User: The target is an HTH LytTR-type domain-containing protein from Runella.

Target sequence: MMNTYSFPLSTLGLPNLMIQTSDGKRPVNISEIVFLESARNYTFAYLTDGSRVITSKTIGIFESPFAKHGFIRINKSIIANLSYITESCKNEGYAIRLLNGQWHTCSRRRTSKVKKVIKQLKTL

Starting minibinder sequence: EKMTREEFLEGQKQFYKEFLKEKKKLIKKAKEEGKSKEEVEALRRSLDKAFAYNYRANEIVFLMNQ

Modelled complex:
């Protein structure tokens, strides 16, 4: 059985991926997540409503599965949901701004791919 | 190997068609369950928002795999 949504709404076309929070109160849908941030042995998920939740998994565990849903790792600490990018700029490297208004710097080795995707998304 | 632009766009068209069909079914079900006009409209907005998000996410994933 798919781990996406249980409702037979196949027209959404993508898995409705949920993550469990450390407090266990409810799973969080990836569409609610603006970005993930490394916190030693945990990962914070910053949500569209301005709140933050925590999961017990280290950030690297999310990189591959979340890439299938439009997330990209931009540096060792941050995996960004590109659905929520609002701006980008060249300022001592490359940085992107997300829905929460914060700027995040891309690491040098990741800049080329992130920049290419964002540039192409503007013309798609 | 890699999905072509034409294949991707056709997939997005099918996604939209299937979404419209499912949205219609869900709205009909809500009305049959006696939901208020306000509740039905809130459902409609929620479905449209979810579709828009996923439509956009498909674009991002397509570009990430090029």
């Amino acid at each position: 059985m798919m781990n996406t949504y249980s409702f037979p709404l196949s027209t959404l076309g993508l898995p409705n991926l949920m993550i469990q929070t450390s407090d266990g109160k409810r799973p969080v849908n990836i569409s609610e997540i603006v970005f993930l941030e490394s916190a030693r042995n945990y990962t914070f998920a910053y949500l569209t409503d301005g709140s933050r939740v925590i999961t017990s998994k280290t950030i690297g565990i999310f990189e591959s599965p979340f890439a299938k849903h439009g997330f990209i790792r931009i540096n060792k600490s941050i995996i960004a949901n590109l659905s929520y990018i609002t701006e980008s700029c060249k300022n001592e490297g490359y940085a992107i701004r997300l829905l929460n208004g914060q700027w995040h710097t891309c690491s040098r080795r990741r800049t080329s791919k992130v920049k290419k995707v964002i540039k192409q998304l503007k013309t798609l | 190997e890699k999905m072509t632009r034409e294949e991707f766009l056709e997939g997005q068209k099918q996604f939209y068609k299937e979404f419209l069909k499912e949205k219609k079914k869900l709205i009909k079900k809500a009305k049959e369950e006696g939901k208020s006009k306000e509740e039905v409209e809130a459902l409609r907005r929620s479905l449209d928002k979810a579709f828009a998000y996923n439509y956009r996410a498909n674009e991002i994933v397509f570009l990430m795999n090029q």

Advisor: The structures and binding effects here are all predictions, not measurements, and may be mistaken.

User: What does Phe15Leu + Leu47Phe + Arg56Leu do to the binder? In its first helix, Phe15 rests on target Thr11. In its second, Arg56 lies against target Leu121, while Leu47 has no regular partner.

Advisor: The combination is predicted to impair binding severely. The variant cannot be placed reliably on the target, so there are no new contacts to explain the loss or single out an edit.

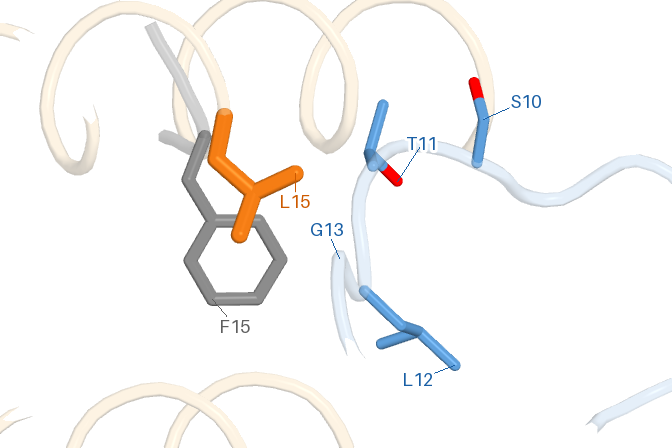
Phe15Leu is laid onto the earlier pose near target Thr11 and Leu12, with the old side chain gray, the new one orange and target residues blue. These views use one predicted model apiece and draw its polar contacts as dashes; only those that persist from model to model count as bonds in the text.

User: What about Leu26Phe + Asn58Trp, one in each helix? Neither original residue consistently touches the target.

Advisor: Predicted binding is greatly reduced, and the binder's placement becomes uncertain. The larger rings may disturb how the helices fit together, but no contacts confirm that.

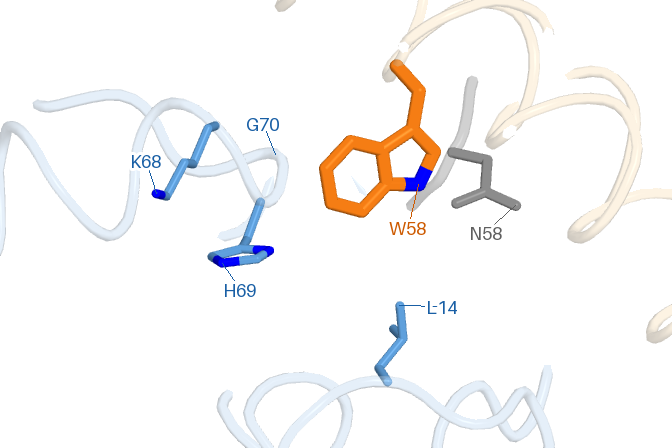
Asn58Trp is shown with target Leu14, Lys68, His69 and Gly70.

User: And Glu22Met + Asn54Gly? Glu22, in the first helix, meets target Leu9, and Asn54, in the second, meets target Leu14.

Advisor: Predicted binding is improved, making this the incumbent. The pose shifts, with Met22 against target Leu12 and Gly54 only grazing target Leu14. Removing polar groups from beside leucines may help, as may the room glycine leaves, but the two edits cannot be separated.

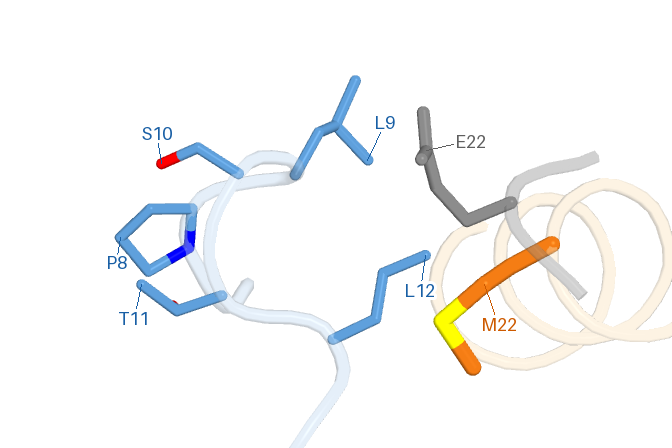
Glu22Met is shown beside the target stretch from Pro8 to Leu12.

User: On that new incumbent, how does Ala57Met + Met64Leu fare? In the second helix, Ala57 just brushes target Ser83, and Met64 sits against target Ala67, Gly70 and Val117.

Advisor: Predicted binding is essentially unchanged, so the incumbent stays. Met57 reaches target Leu14 and His69, and Leu64 meets target Gly70, Ile72 and Val117. The binder gains contacts elsewhere, though its Ile60 loses target Ser83. Leucine plausibly preserves the hydrophobic fit, and the added contacts bring no net benefit.

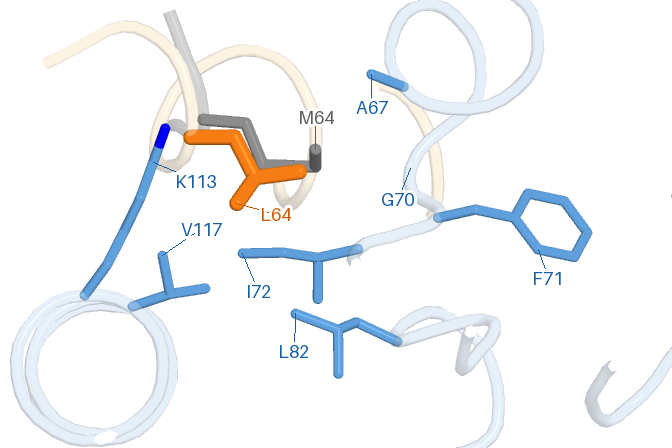
Met64Leu is shown among target Ala67, Gly70, Ile72 and Val117.

User: Take Met22Gln + Ile60Met. Met22 touches target Leu12, and Ile60, in the second helix, nestles among target Gly70, Leu82, Ser83 and Leu121.

Advisor: This pair is predicted to be very harmful. Gln22 has no lasting partner, and Met60 retains only target Leu82 and Leu121. New contacts from binder Val61 and Met64 do not compensate. Branched isoleucine may fit this hollow better than flexible methionine, although Gln22 could contribute.

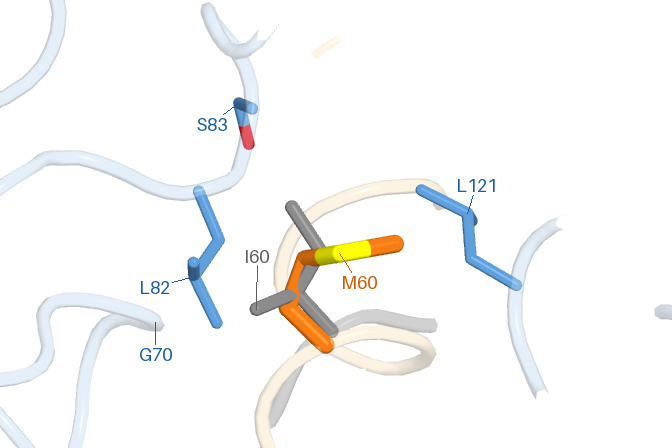
Ile60Met is shown with target Gly70, Leu82, Ser83 and Leu121.

User: What happens with Met3Phe + Asn58Phe + Leu63Asn? Met3, in a loop, and Asn58 make no persistent contact. Leu63, near the second helix's end, touches target Gln120, Leu121 and Leu124.

Advisor: Predicted binding falls sharply, and no dependable pose emerges. Polar asparagine would be a poor partner for two leucines, but either new phenylalanine could also be responsible.

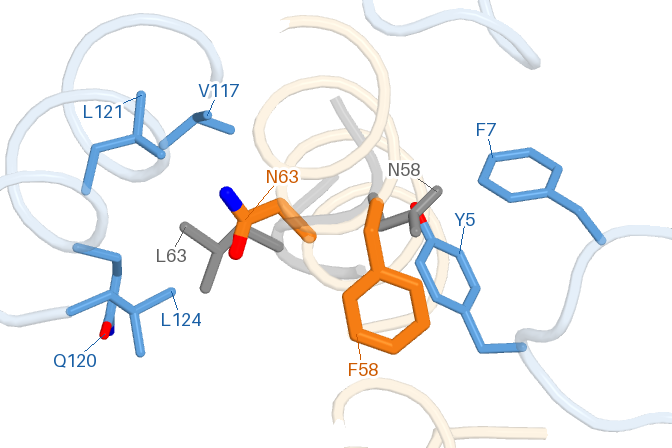
Leu63Asn and Asn58Phe are laid onto the earlier pose, with target residues including Gln120, Leu121 and Leu124.

User: How about Glu18Arg + Ile60Arg? Glu18, in the first helix, has no stable partner, while Ile60 occupies the hollow by target Leu82 and Leu121.

Advisor: They are predicted to impair binding heavily. The binder adopts a different pose, where Arg18 hydrogen-bonds to target Ser31 and touches Glu32. Arg60 lies on target Leu121 and hydrogen-bonds to the backbone of Gln120 and Thr123. A long, charged side chain probably cannot settle into the hollow, and the new bonds do not offset the loss.

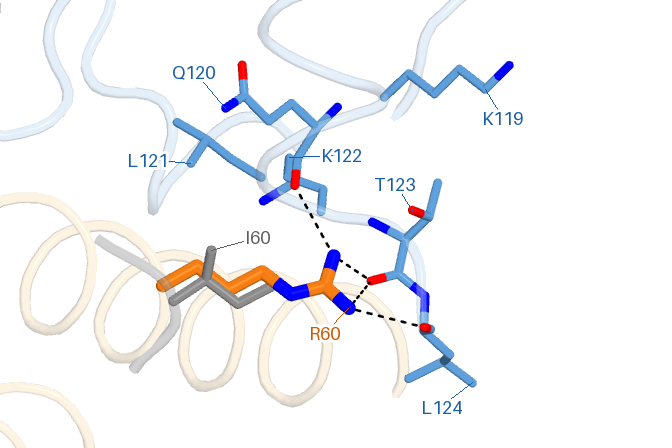
Ile60Arg is shown near target Gln120, Leu121 and Thr123, with the old binder laid onto the new pose.

User: Consider Leu9Phe + Tyr55Lys, in the first and second helices respectively. Neither original residue keeps contact with the target.

Advisor: The pair is predicted to improve binding and becomes the incumbent. Phe9 reaches target Leu124, while Lys55 stays unengaged. Binder Phe8 also meets that leucine, and binder Phe19 and Arg56 gain target Leu12 and Ser83, respectively. The larger ring may help cover Leu124, though an indirect effect of Lys55 remains possible.

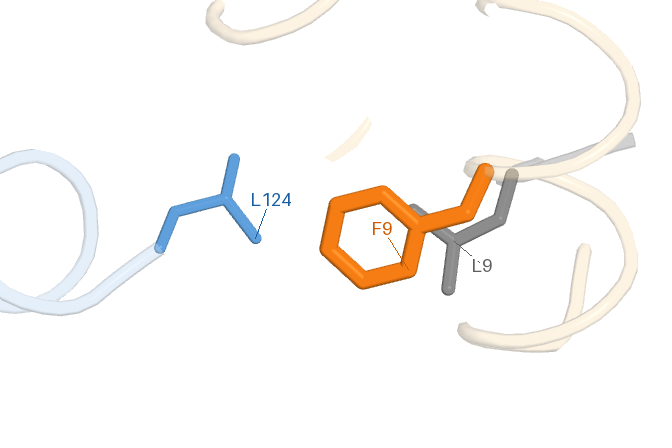
Leu9Phe is shown with target Leu124.

User: From there, what does Glu39Trp + Met64Ser do? Glu39, early in the second helix, now touches target Tyr5, and Met64 touches target Ala67, Gly70 and Ile72.

Advisor: Predicted binding is much reduced. The pose shifts, Trp39 finds no partner, and Ser64 only skims target Ile72, Lys113 and Val117. Binder Leu47 and Ala50 also lose target Phe7. Serine is probably too small and polar for its site, but both ends of the helix lose contacts.

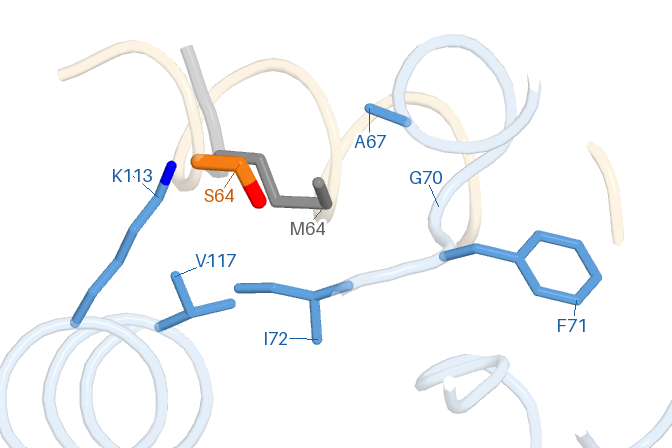
Met64Ser is shown among target Ala67, Gly70, Ile72, Lys113 and Val117.

User: And Phe8Tyr + Val61Leu + Leu63Phe? Phe8, in the first helix, touches target Leu124. In the second, Val61 meets target His69, and Leu63 meets target Gln120, Leu121 and Leu124.

Advisor: Together they are predicted to be strongly harmful. Phe63 keeps the same partners, Leu61 moves to target Lys68, and Tyr8 disengages. Binder Phe9 loses target Leu124, and binder Leu26 loses target Phe7. The added bulk may keep the helices from seating closely.

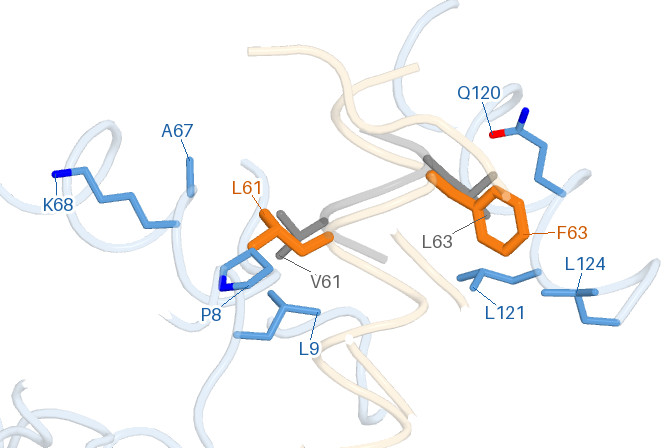
Leu63Phe and Val61Leu are shown with target residues including Lys68, Gln120, Leu121 and Leu124.

User: What of Ala50Gly + Met64Tyr? Ala50, midway along the second helix, rests on target Phe7, and Met64 on target Ala67, Gly70 and Ile72.

Advisor: Predicted binding drops steeply. Gly50 and binder Leu26 both lose target Phe7. Tyr64 trades target Ala67 and Gly70 for Lys113 and Val117, keeping Ile72 and making a backbone hydrogen bond to Lys113. Glycine removes a contacting methyl group and may loosen the helix, while tyrosine may be too bulky for methionine's place.

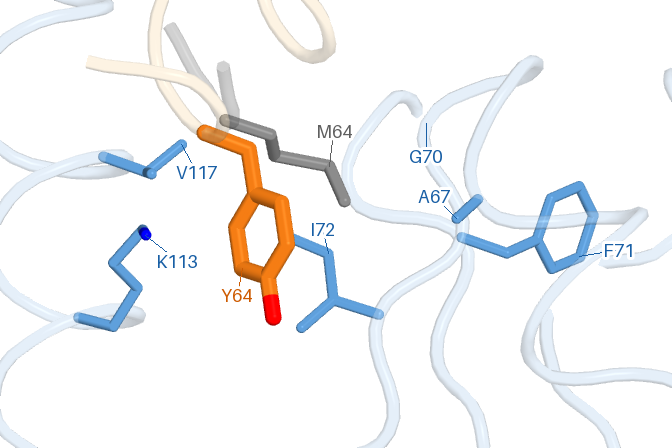
Met64Tyr is shown among target Ala67, Gly70, Ile72, Lys113 and Val117.

User: How does Lys35Gln + Arg56Gln compare? Lys35, in the loop between the helices, touches target Tyr5, and Arg56 lies along target Ser83 and Leu121.

Advisor: It is predicted to impair binding, though less drastically. Gln35 leaves the tyrosine, Gln56 hardly reaches its partners, and binder Phe9 loses target Leu124. Glutamine may lack the reach of these longer side chains, and each edit also removes a positive charge.

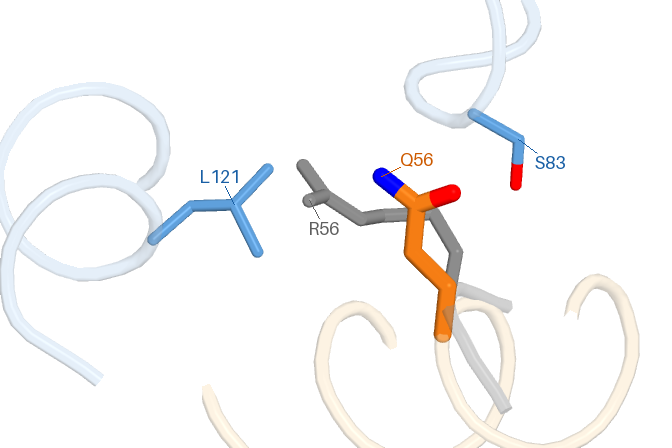
Arg56Gln is shown with target Ser83 and Leu121.

User: What about Leu47Pro + Met64Arg? Leu47 now contacts target Phe7, and Met64 sits by target Ala67, Gly70 and Ile72.

Advisor: Predicted binding is drastically reduced, with no trustworthy placement. Proline tends to break helices, and arginine brings charge to a largely nonpolar site, so either could be the cause.

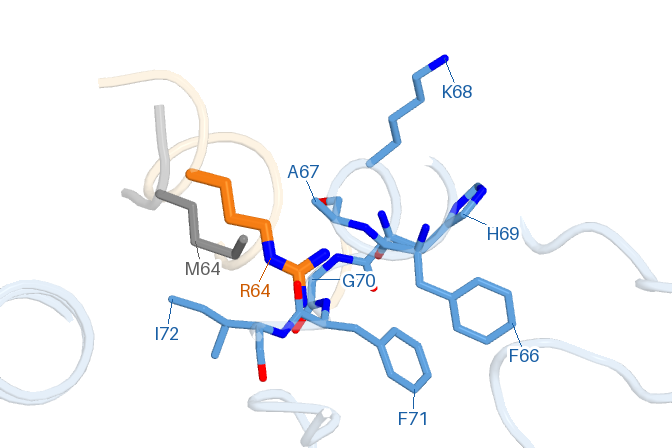
Met64Arg is laid onto the earlier pose beside the target stretch from Phe66 to Ile72.

User: And Ile60Glu + Met64Val? Ile60 touches target Gly70, Leu82 and Leu121, one helical turn from where Met64 meets target Ala67, Gly70 and Ile72.

Advisor: These edits are predicted to be highly harmful, and the pose is left unresolved. Burying glutamate among leucines is likely costly, and valine may be too short to replace methionine.

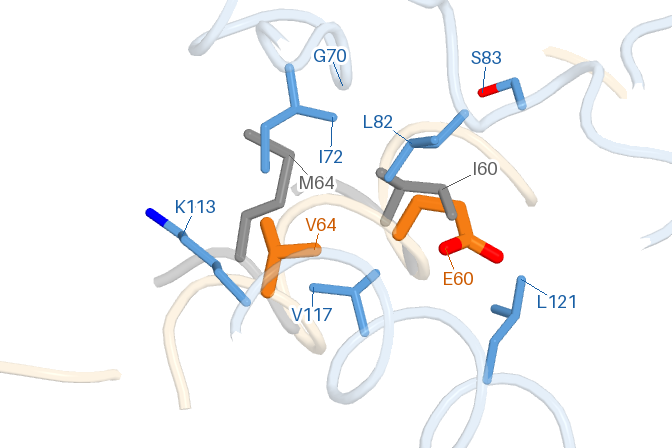
Met64Val and Ile60Glu are laid onto the earlier pose near target Gly70, Ile72, Leu82 and Leu121.

User: What does Phe8Ile + Phe15Tyr do to the first helix? Phe8 contacts target Leu124, and Phe15 now contacts target Leu12.

Advisor: Predicted binding suffers badly. Ile8 disengages, and Tyr15 makes only glancing contact with target Leu12. Binder Phe9 and Ala50 lose target Leu124 and Phe7, respectively. The hydroxyl may suit this nonpolar spot poorly, or losing the ring at binder position 8 may unsettle its neighbours.

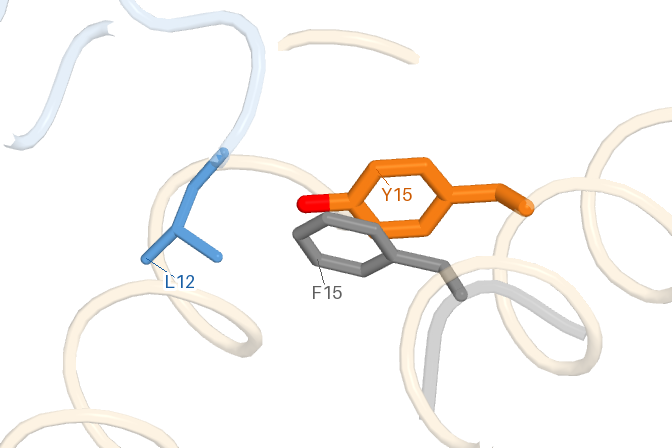
Phe15Tyr is shown with target Leu12.

User: How about Glu10Lys + Met22Glu + Lys55Phe? Met22 touches target Phe7 and Leu12, whereas Glu10, in the first helix, and Lys55 have no regular partners.

Advisor: The set is predicted to impair binding. None of the new residues holds a contact, and binder Phe15, Leu26 and Arg56 lose target Leu12, Phe7 and Ser83, respectively. That spread suggests a subtle change in seating, which cannot be assigned to one edit.

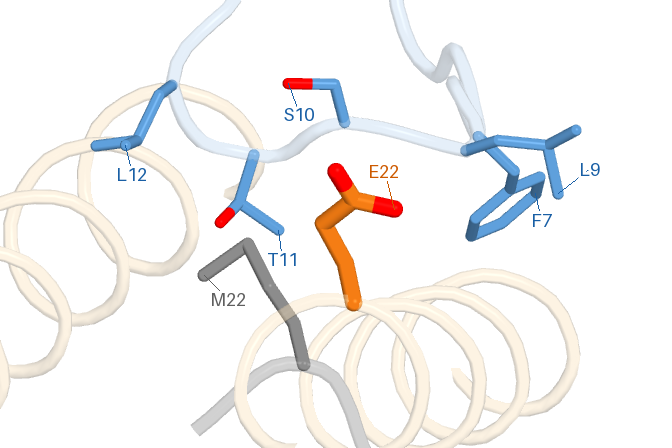
Met22Glu is shown near target Phe7, Leu9 and Leu12.

User: And Gln12Met + Met22Glu + Gly54Ala? Gln12, in the first helix, has no consistent partner, Met22 touches target Phe7 and Leu12, and Gly54 grazes target Leu14.

Advisor: This set is predicted to be helpful and becomes the incumbent. Ala54 rests against target Leu14, while Met12 and Glu22 make no lasting contact. Binder Phe8 and Phe19 lose target Leu124 and Leu12, respectively. Alanine may fill a small gap and steady the helix, though Met12 could act indirectly. Met22 is evidently dispensable here, so its removal need not explain the previous round.

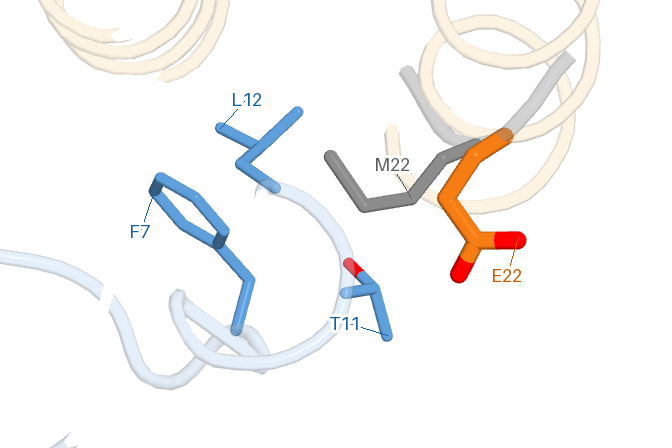
Met22Glu is shown near target Phe7, Thr11 and Leu12.

User: On that incumbent, what does Ala54Arg + Glu59Val do? Ala54 touches target Leu14, and Glu59, in the same helix, touches target Leu124.

Advisor: Predicted binding is reduced by a wide margin. Arg54 touches target Leu12 and Leu14 and hydrogen-bonds to the Leu12 backbone, while Val59 keeps target Leu124. These contacts do not explain the loss. Arginine may crowd a spot suited to small residues, or valine may weaken the helix.

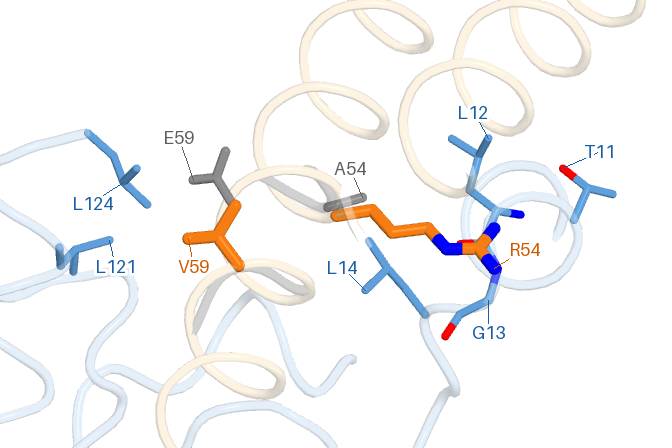
Ala54Arg and Glu59Val are shown with target Leu12, Leu14, Leu121 and Leu124.

User: Which design is best overall, and what does this target want from a binder?

Advisor: The best carries Leu9Phe + Gln12Met + Asn54Ala + Tyr55Lys relative to the start, with position 22 back to glutamate. Its predicted binding is greatly improved, and its interface is modelled with confidence.

Final sequence: EKMTREEFFEGMKQFYKEFLKEKKKLIKKAKEEGKSKEEVEALRRSLDKAFAYAKRANEIVFLMNQ

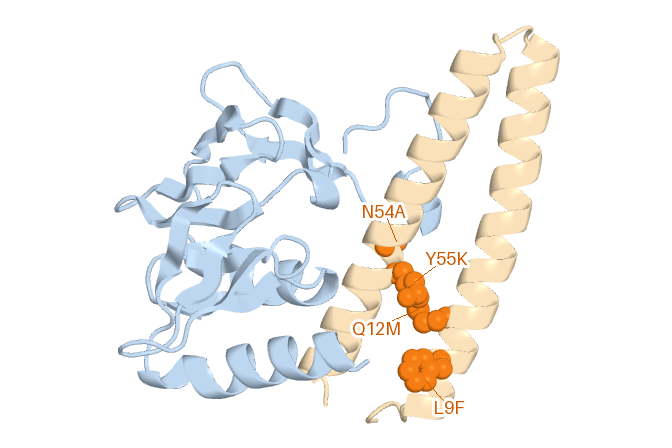
The whole final complex shows the target in pale blue and the binder in pale orange, with side chains that differ from the start as orange spheres.

The predictions favor a largely hydrophobic face along the binder's second helix. They favor isoleucine at 60 against target Gly70, Leu82, Ser83 and Leu121, leucine at 63 beside target Leu121 and Leu124, and methionine or perhaps leucine at 64 near target Ile72 and Val117. Binder Val61 meets target His69.

Further along that face, they favor a small residue at binder position 54, such as alanine, against target Leu14, and the long Arg56, which lies on target Leu121 and hydrogen-bonds to the Ser83 backbone. Binder Tyr53 contacts a broad patch and hydrogen-bonds to target Asn81, but no edit tests it.

Around the edges, the favored design covers target Leu124 and Leu12 with binder Phe9 and Phe15, respectively. It also surrounds target Phe7 with binder Leu26, Leu47 and Ala50, and meets target Tyr5 with binder Glu39 and Leu43.

Since every round combines edits, these preferences are inferences. The predictions argue against charged or polar residues at binder positions 60, 63 and 64, large rings at 58, 63 and 64, proline within the second helix, and giving up close nonpolar packing for extra hydrogen bonds.